# Fitting a minibinder to a Streptomyces peptidoglycan-binding protein

A phenylalanine at the end of a helix sits at the center of this site on the target, a peptidoglycan-binding protein from Streptomyces. The binder has 66 residues, forming two helices joined by a loop. All structures here are predicted, and the binding outcomes are computed from them rather than measured.

Target sequence: MQLRYWKRTFVSGLAVAAIAAATLAGTSAAATAAPSGVPQAIAAEIAPQAVENLGLTVRQAKGVQRRYKETGYDPGTIDGYLGTNSWKAIQRGHRAQGRYSGPIDGIVGPETIKAQQRSLKQFWGYTGAIDGIAGPGTRAAFARFADWCVALYGY

Starting binder: SIEELKRKLLEIFQDFQDWVNSGEAADYLGDDPSPEAIAAAMETAGEYYADQDEVAEELLRREAEQ

Here is the predicted structure of the unmutated complex.
Amino acid sequence: MQLRYWKRTFVSGLAVAAIAAATLAGTSAAATAAPSGVPQAIAAEIAPQAVENLGLTVRQAKGVQRRYKETGYDPGTIDGYLGTNSWKAIQRGHRAQGRYSGPIDGIVGPETIKAQQRSLKQFWGYTGAIDGIAGPGTRAAFARFADWCVALYGY
Amino acid sequence: SIEELKRKLLEIFQDFQDWVNSGEAADYLGDDPSPEAIAAAMETAGEYYADQDEVAEELLRREAEQ
Repeated sequence: MQLRYWKRTFVSGLAVAAIAAATLAGTSAAATAAPSGVPQAIAAEIAPQAVENLGLTVRQAKGVQRRYKETGYDPGTIDGYLGTNSWKAIQRGHRAQGRYSGPIDGIVGPETIKAQQRSLKQFWGYTGAIDGIAGPGTRAAFARFADWCVALYGY
Repeated sequence: SIEELKRKLLEIFQDFQDWVNSGEAADYLGDDPSPEAIAAAMETAGEYYADQDEVAEELLRREAEQ
């Protein structure tokens, strides 16, 4: 893989509008509250195979998982598939750095993607909006982070 | 050695984190940065990116030889 592509993104550096990452995630079961019939406590998280690599290869995702493990955020199995445990690790990492204030639920929703975009803007050449949409610019910057992890850990 | 390059790659990133956290990039990282703040930040960040890219490419090259 060529590592020079991130230099292209500096030309388009722009002001970002959205910093408030603290608002809500999904509605809790309590917020959808209580038809008095049979309680449905099945707002359970999707099974561990709910994978969202955001375009990373298996090798790249292993690098990311290893990075989170080495920095103290258990990603689950380092298998190259960013499942719920990996996304919880990513959310905890962003929370520790003040980029994320949503729930640690492993759900790749708009607030999680905004936290990613904040980090990718800081360190990985993302110059797009903090809009919570994992578009091509977000995915390219995430790939640059992942390639760095691969180089560091040798995957 | 590969281990020295890995330590170097981490060191460059740690220096970059220190720059990000120092307040020197605050005008860029804040709300609605000026074009001048963006340009200055990108010039400094670009130096870190170039240093990282050089070490990462060498690591990738050496590991492909294994």

The binder's first helix surrounds that phenylalanine, target Phe123, with Phe13, Phe16, Gln17 and Val20, while its Leu9 and Leu10 rest against target Trp148 and Leu152. The binder's loop meets target Lys121 and Gln122. Each trial edits the running best, which at first is the starting binder.

## The borders of the hydrophobic patch

Problem 1. What does Y49F, in the second helix, do to binding?

Solution. The variant is predicted to bind more weakly. Binder Tyr49 lies against target Phe10, Phe123 and Gly125 and hydrogen-bonds to the Gly125 backbone. Phenylalanine lacks the hydroxyl for that bond, which may matter in this design, though the variant has no reliable pose to confirm it.

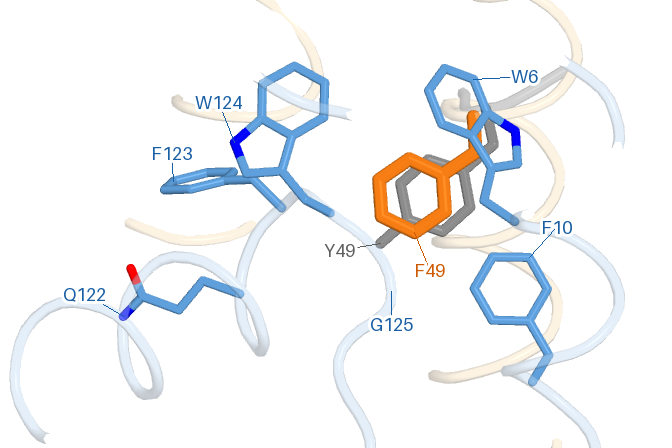
Y49F overlaid on the earlier pose near target Phe10, Phe123 and Gly125, with the old side chain gray, the new one orange and target residues blue. Here and below, any dashes link polar atoms that lie close in one sampled model; the text counts only contacts that most of the models share.

Problem 2. How does the loop respond to Y28K?

Solution. Predicted binding weakens. Binder Tyr28 leans on target Lys121, and the variant cannot be placed with confidence. Trading a broad ring for a positive charge beside another lysine plausibly costs packing and adds repulsion.

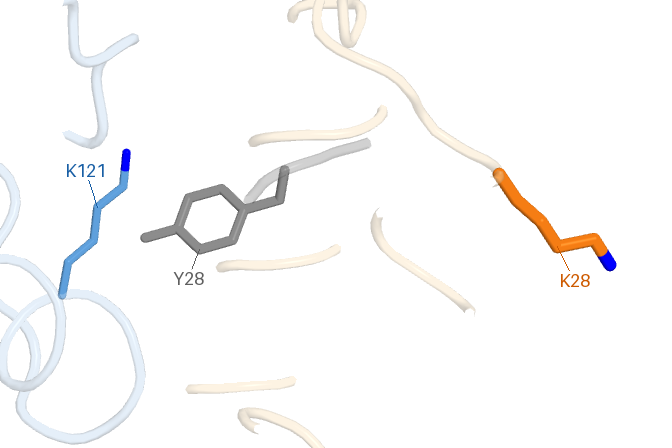
Y28K overlaid on the earlier pose beside target Lys121.

Problem 3. What follows from K6Y/E57Q, an edit in each helix?

Solution. This pair is predicted to bind more weakly. Binder Lys6 touches target Leu152, whereas Glu57 has no steady partner. With no dependable pose for the variant, neither edit can be singled out.

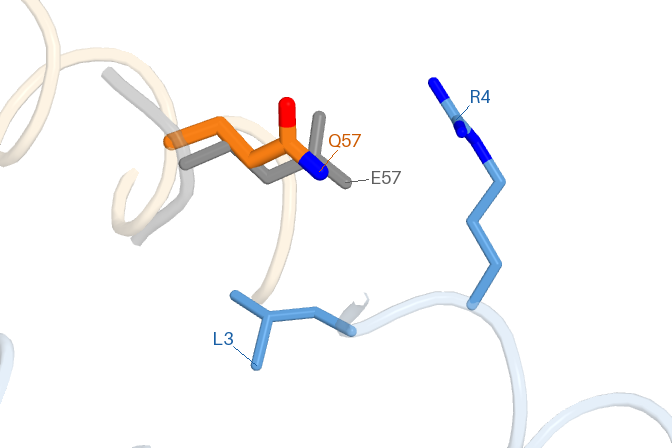
E57Q overlaid on the earlier pose, with target Leu3 and Arg4.

## Along the second helix

Problem 4. E63R reverses a charge near the binder's C-terminus. What is the effect?

Solution. The design is predicted to bind more tightly and becomes the running best. Binder Glu63 only grazes target Ala151 and Gly154. In a shifted pose, Arg63 hydrogen-bonds to the backbone of target Ala151 and Leu152 and rests on Gly154. A target helix ends here, and its exposed carbonyls probably suit a positive hydrogen-bond donor better than an acid.

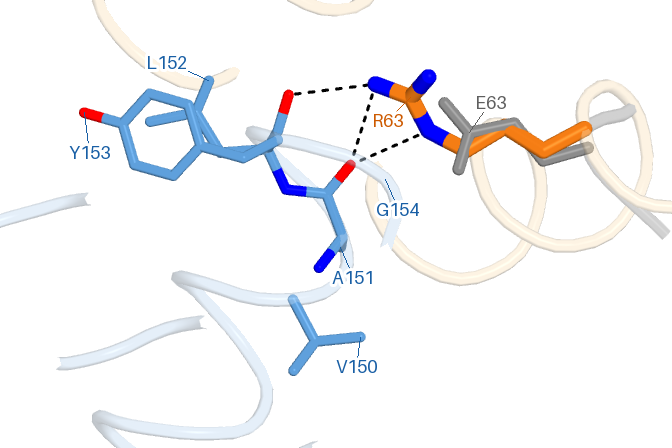
E63R beside target Ala151, Leu152 and Gly154.

Problem 5. With Arg63 in place, how does Y49F fare?

Solution. Modelled binding is again weaker. Binder Tyr49 contacts target Phe10, Phe123 and Trp124 and bonds to the Gly125 backbone, but Phe49 keeps only Phe10. The pose moves, taking binder Met42 from target Phe10 to Val16. In this setting, the hydroxyl may hold the ring against the site.

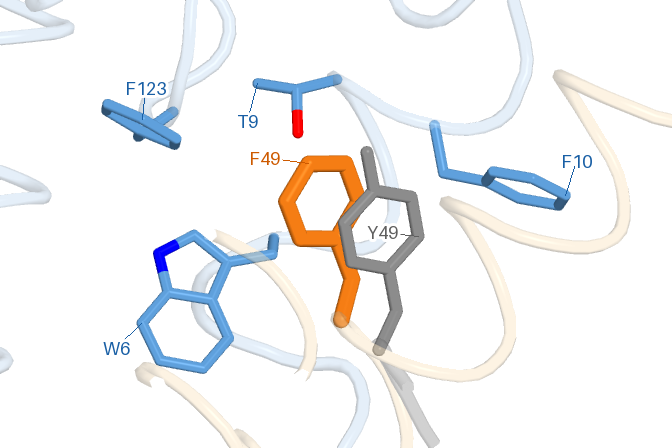
Y49F near target Trp6, Phe10 and Phe123, with the old binder overlaid on the new pose.

Problem 6. What happens when E47Y replaces an acid with an aromatic ring?

Solution. The variant is predicted to bind far more weakly. Binder Glu47 just brushes target Trp6, and no trustworthy pose emerges with tyrosine. The ring may be too bulky, but so slight a contact hardly explains so large a loss.

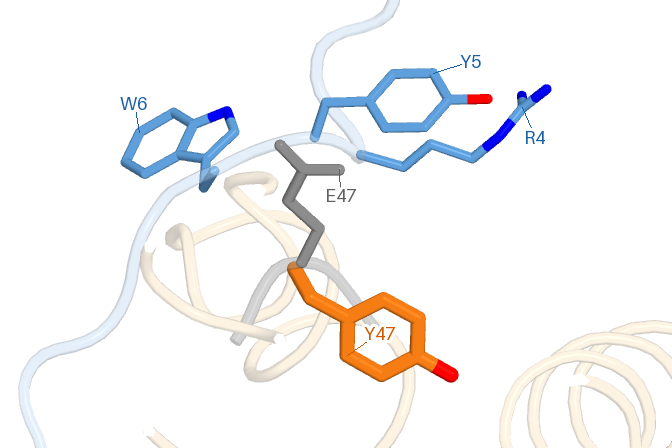
E47Y overlaid on the earlier pose near target Arg4, Tyr5 and Trp6.

## The loop and the helices on either side

Problem 7. How does L29Y/I38K compare with the running best?

Solution. Predicted binding is about the same, and the pair is not kept. Binder Leu29 sits against target Lys121 and Gln122, which Tyr29 only skims, and Lys38 gives up the contact of Ile38 with target Thr127. As the pose shifts, binder Tyr28 loses its packing against target Lys121 and its bond to Tyr126, and binder Met42 leaves target Phe10. The contacts do not explain why these losses cost so little.

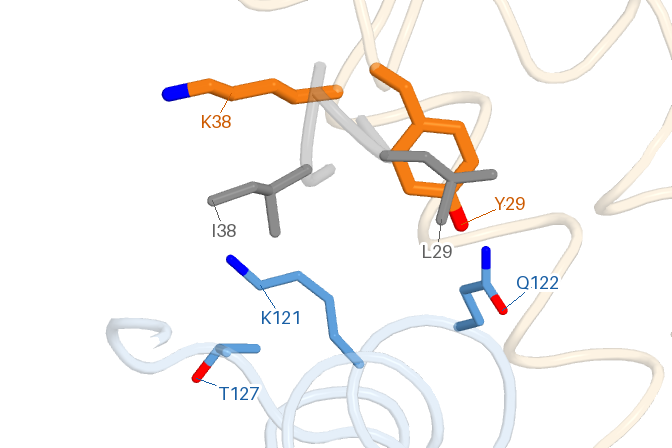
L29Y/I38K with target Lys121, Gln122 and Thr127.

Problem 8. What comes of K6T/E43M?

Solution. Computed binding is far weaker, with no reliable pose. Threonine may be too short to reach target Leu152 as binder Lys6 does, and it is a poorer helix former. Binder Glu43 has no steady contact to lose, but the two edits cannot be separated.

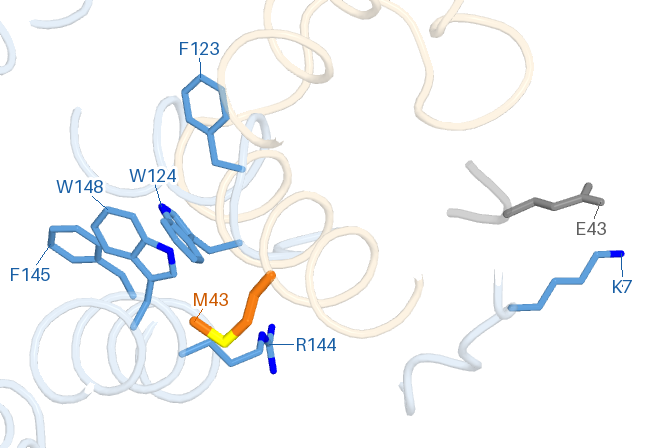
E43M overlaid on the earlier pose, with target Lys7, Trp124, Arg144 and Trp148.

Problem 9. What does F13Q do in the first helix?

Solution. The binder is predicted to hold more weakly. Its Phe13 nestles among target Phe123, Trp124 and Trp148, while Gln13 keeps only the tryptophans. The pose shifts, and binder Met42 parts from target Phe10. A polar amide seems a poor substitute for a ring in this aromatic cluster.

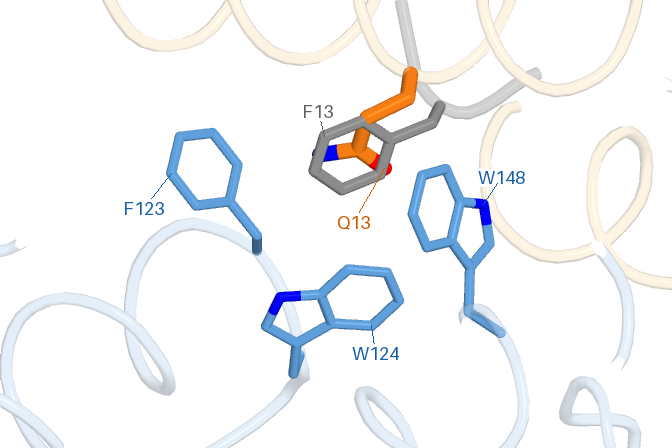
F13Q among target Phe123, Trp124 and Trp148.

Problem 10. A41Y enlarges a small side chain in the second helix. What is the result?

Solution. This design is predicted to bind far more tightly and takes over as the running best. Binder Ala41 makes no steady contact, whereas Tyr41 hydrogen-bonds to the backbone of target Gln122. The long, rigid side chain apparently bridges a gap that alanine cannot. The pose adjusts, and binder Val20 loses touch with target Gln122.

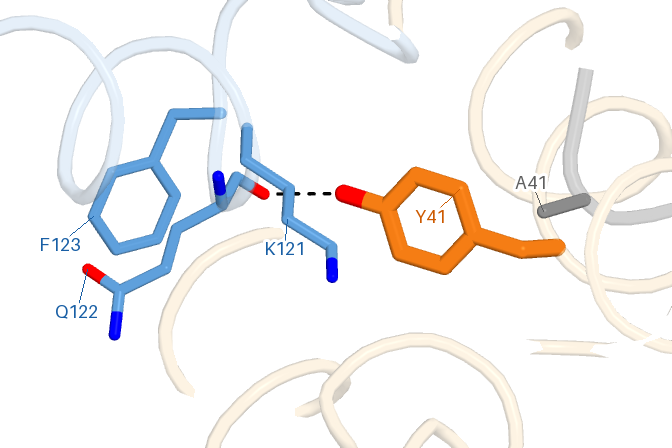
A41Y beside target Lys121, Gln122 and Phe123.

Problem 11. Farther along that helix, how does G46F fare?

Solution. Binding is predicted to be far weaker. Binder Gly46 has no steady contact, and the variant cannot be positioned reliably. A ring here may crowd the nearby target surface, so a lack of contacts need not mean spare room.

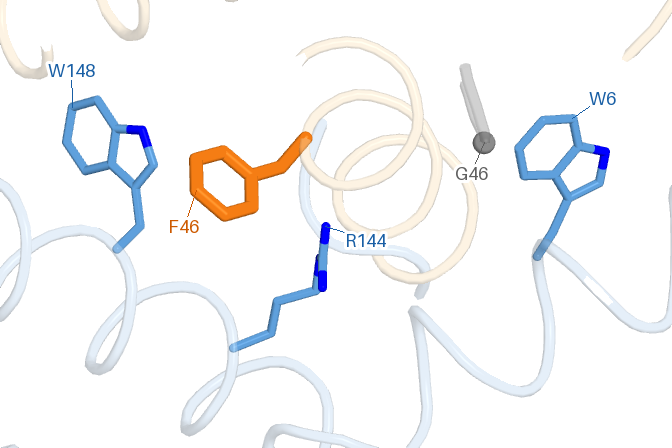
G46F overlaid on the earlier pose near target Trp6, Arg144 and Trp148.

## The ends of the target's helices

Problem 12. What difference does L29M/R63K make?

Solution. Predicted binding is essentially unchanged, so Leu29 and Arg63 stay. Binder Met29 touches target Gln122 as leucine does. Binder Lys63 keeps the backbone bonds to target Ala151 and Leu152 and the contact with Gly154, suggesting that either long, positive donor can serve.

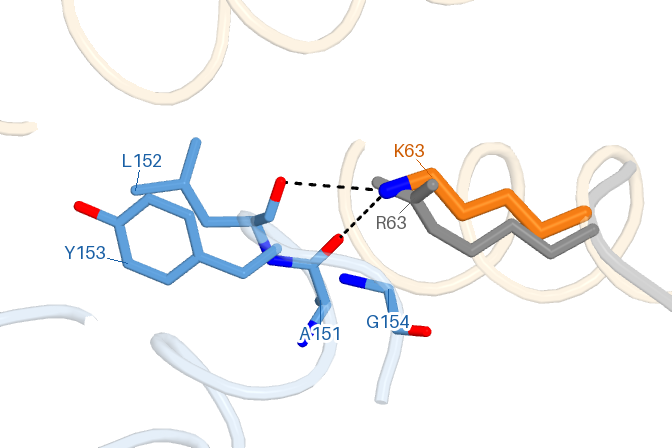
R63K beside target Ala151, Leu152 and Gly154.

Problem 13. Y28D puts an acid in the loop. Which way does binding go?

Solution. The variant is expected to bind more weakly. Binder Tyr28 lies along target Lys121 and hydrogen-bonds to the backbones of Lys121 and Tyr126. Asp28 holds no steady contact, despite a charge that could attract lysine. In the shifted pose, binder Val20 replaces Leu29 against target Gln122, and binder Gln52 bonds to target Trp148. Together with Y28K, this suggests that tyrosine's reach and shape matter more than charge.

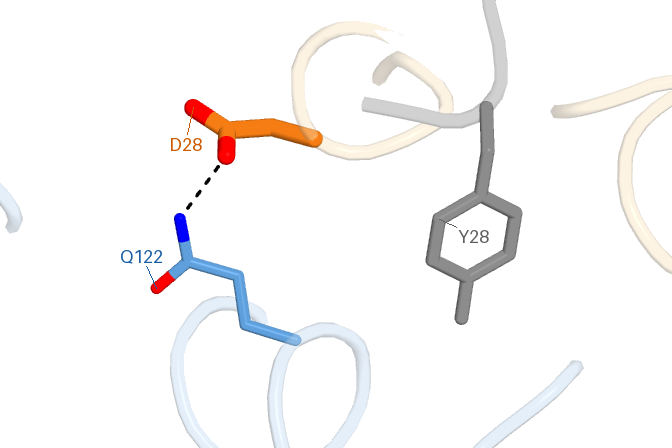
Y28D near target Gln122, with the old binder overlaid on the new pose.

## Around the target's aromatic cluster

Problem 14. What does E47M/Y49F do to the running best?

Solution. The pair is predicted to bind more tightly, and both edits carry forward. Binder Tyr49, which here bonds to the backbones of target Phe123 and Gly125 and touches Phe123 and Arg144, gives way to a phenylalanine lying against Phe123, Trp124 and Gly125. Binder Tyr41 gains a bond to the target Lys121 backbone. Neither Glu47 nor Met47 contacts the target steadily. Since Y49F alone loses in earlier designs, the difference could come from Met47, from the pose adopted with Tyr41, or from both.

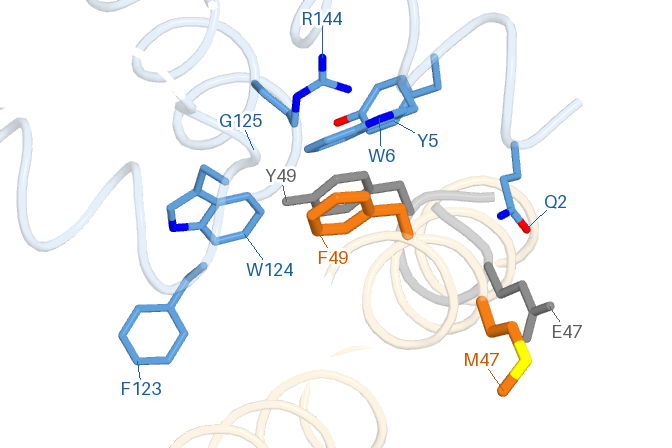
E47M/Y49F with target Trp6, Phe123, Trp124, Gly125 and Arg144.

Problem 15. How does the design respond to F16N/Y41N?

Solution. Modelled binding becomes far weaker, leaving no dependable pose. Binder Phe16 presses on target Phe123, and binder Tyr41 bonds to the backbones of target Lys121 and Gln122. Asparagine is probably too short for either role, though each edit's share is unknown.

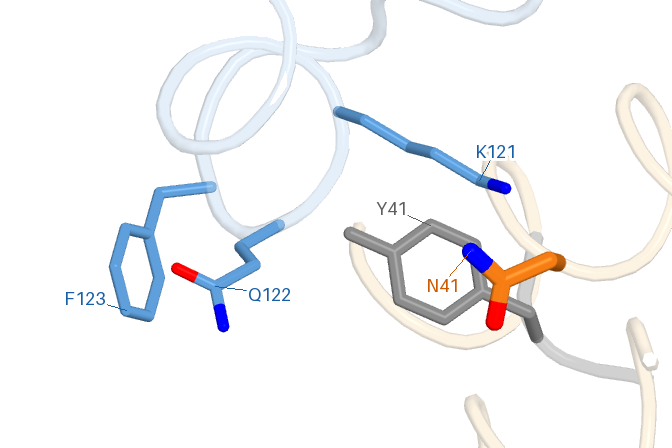
Y41N overlaid on the earlier pose beside target Lys121, Gln122 and Phe123.

Problem 16. What is the effect of L29Y/M47I?

Solution. The variant is predicted to bind far more weakly, and its placement is uncertain. Binder Leu29 touches target Gln122, while Met47 has no steady partner. L29Y is tolerated alongside I38K, which casts some suspicion on the branched isoleucine in the helix, but the contacts do not settle it.

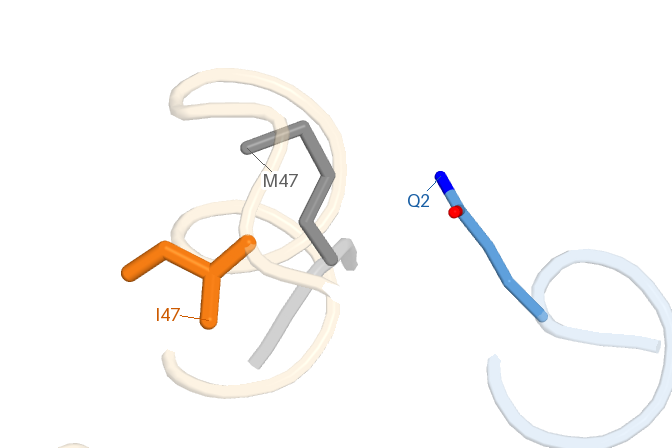
M47I overlaid on the earlier pose near target Gln2.

Problem 17. What happens with Q52F in the second helix?

Solution. Predicted binding weakens sharply. Binder Gln52 rests against target Trp148, and the variant has no reliable pose. Although aromatic rings can stack, a rigid phenylalanine may not fit where the flexible glutamine does.

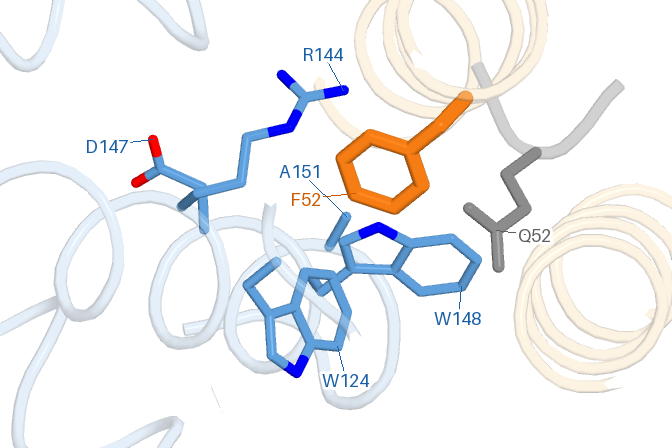
Q52F with target Trp124, Arg144, Asp147 and Trp148.

## The whole interface

The overall best is the design from trial 14. It carries A41Y/E47M/Y49F/E63R and is predicted to bind far more tightly than the start.

Final binder: SIEELKRKLLEIFQDFQDWVNSGEAADYLGDDPSPEAIAAYMETAGMYFADQDEVAEELLRRRAEQ

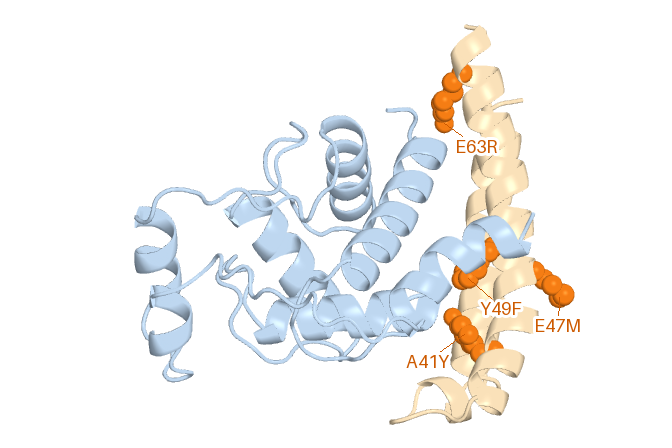
The final complex, with the target pale blue, the binder pale orange and the side chains that differ from the start as orange spheres.

The predictions favor a hydrophobic face on the binder's first helix, with Leu9 and Leu10 against target Trp148 and Leu152, and rings at binder positions 13 and 16 against target Phe123. Around this face, they favor side chains that reach the target's backbone: tyrosine at 41 for target Lys121 and Gln122, tyrosine at 28 for target Lys121 and Tyr126, and arginine or lysine at 63 for target Ala151 and Leu152. The preferred ring at binder position 49 depends on context, with tyrosine favored in the earlier designs and phenylalanine doing well alongside Tyr41 and Met47.

On the binder, the predictions disfavor lysine or aspartate at 28, glutamine at 13, and bulky rings at 46, 47 or 52. Replacing Lys6, or putting asparagine at 16 and 41, also looks unfavorable, although that evidence comes only from paired edits.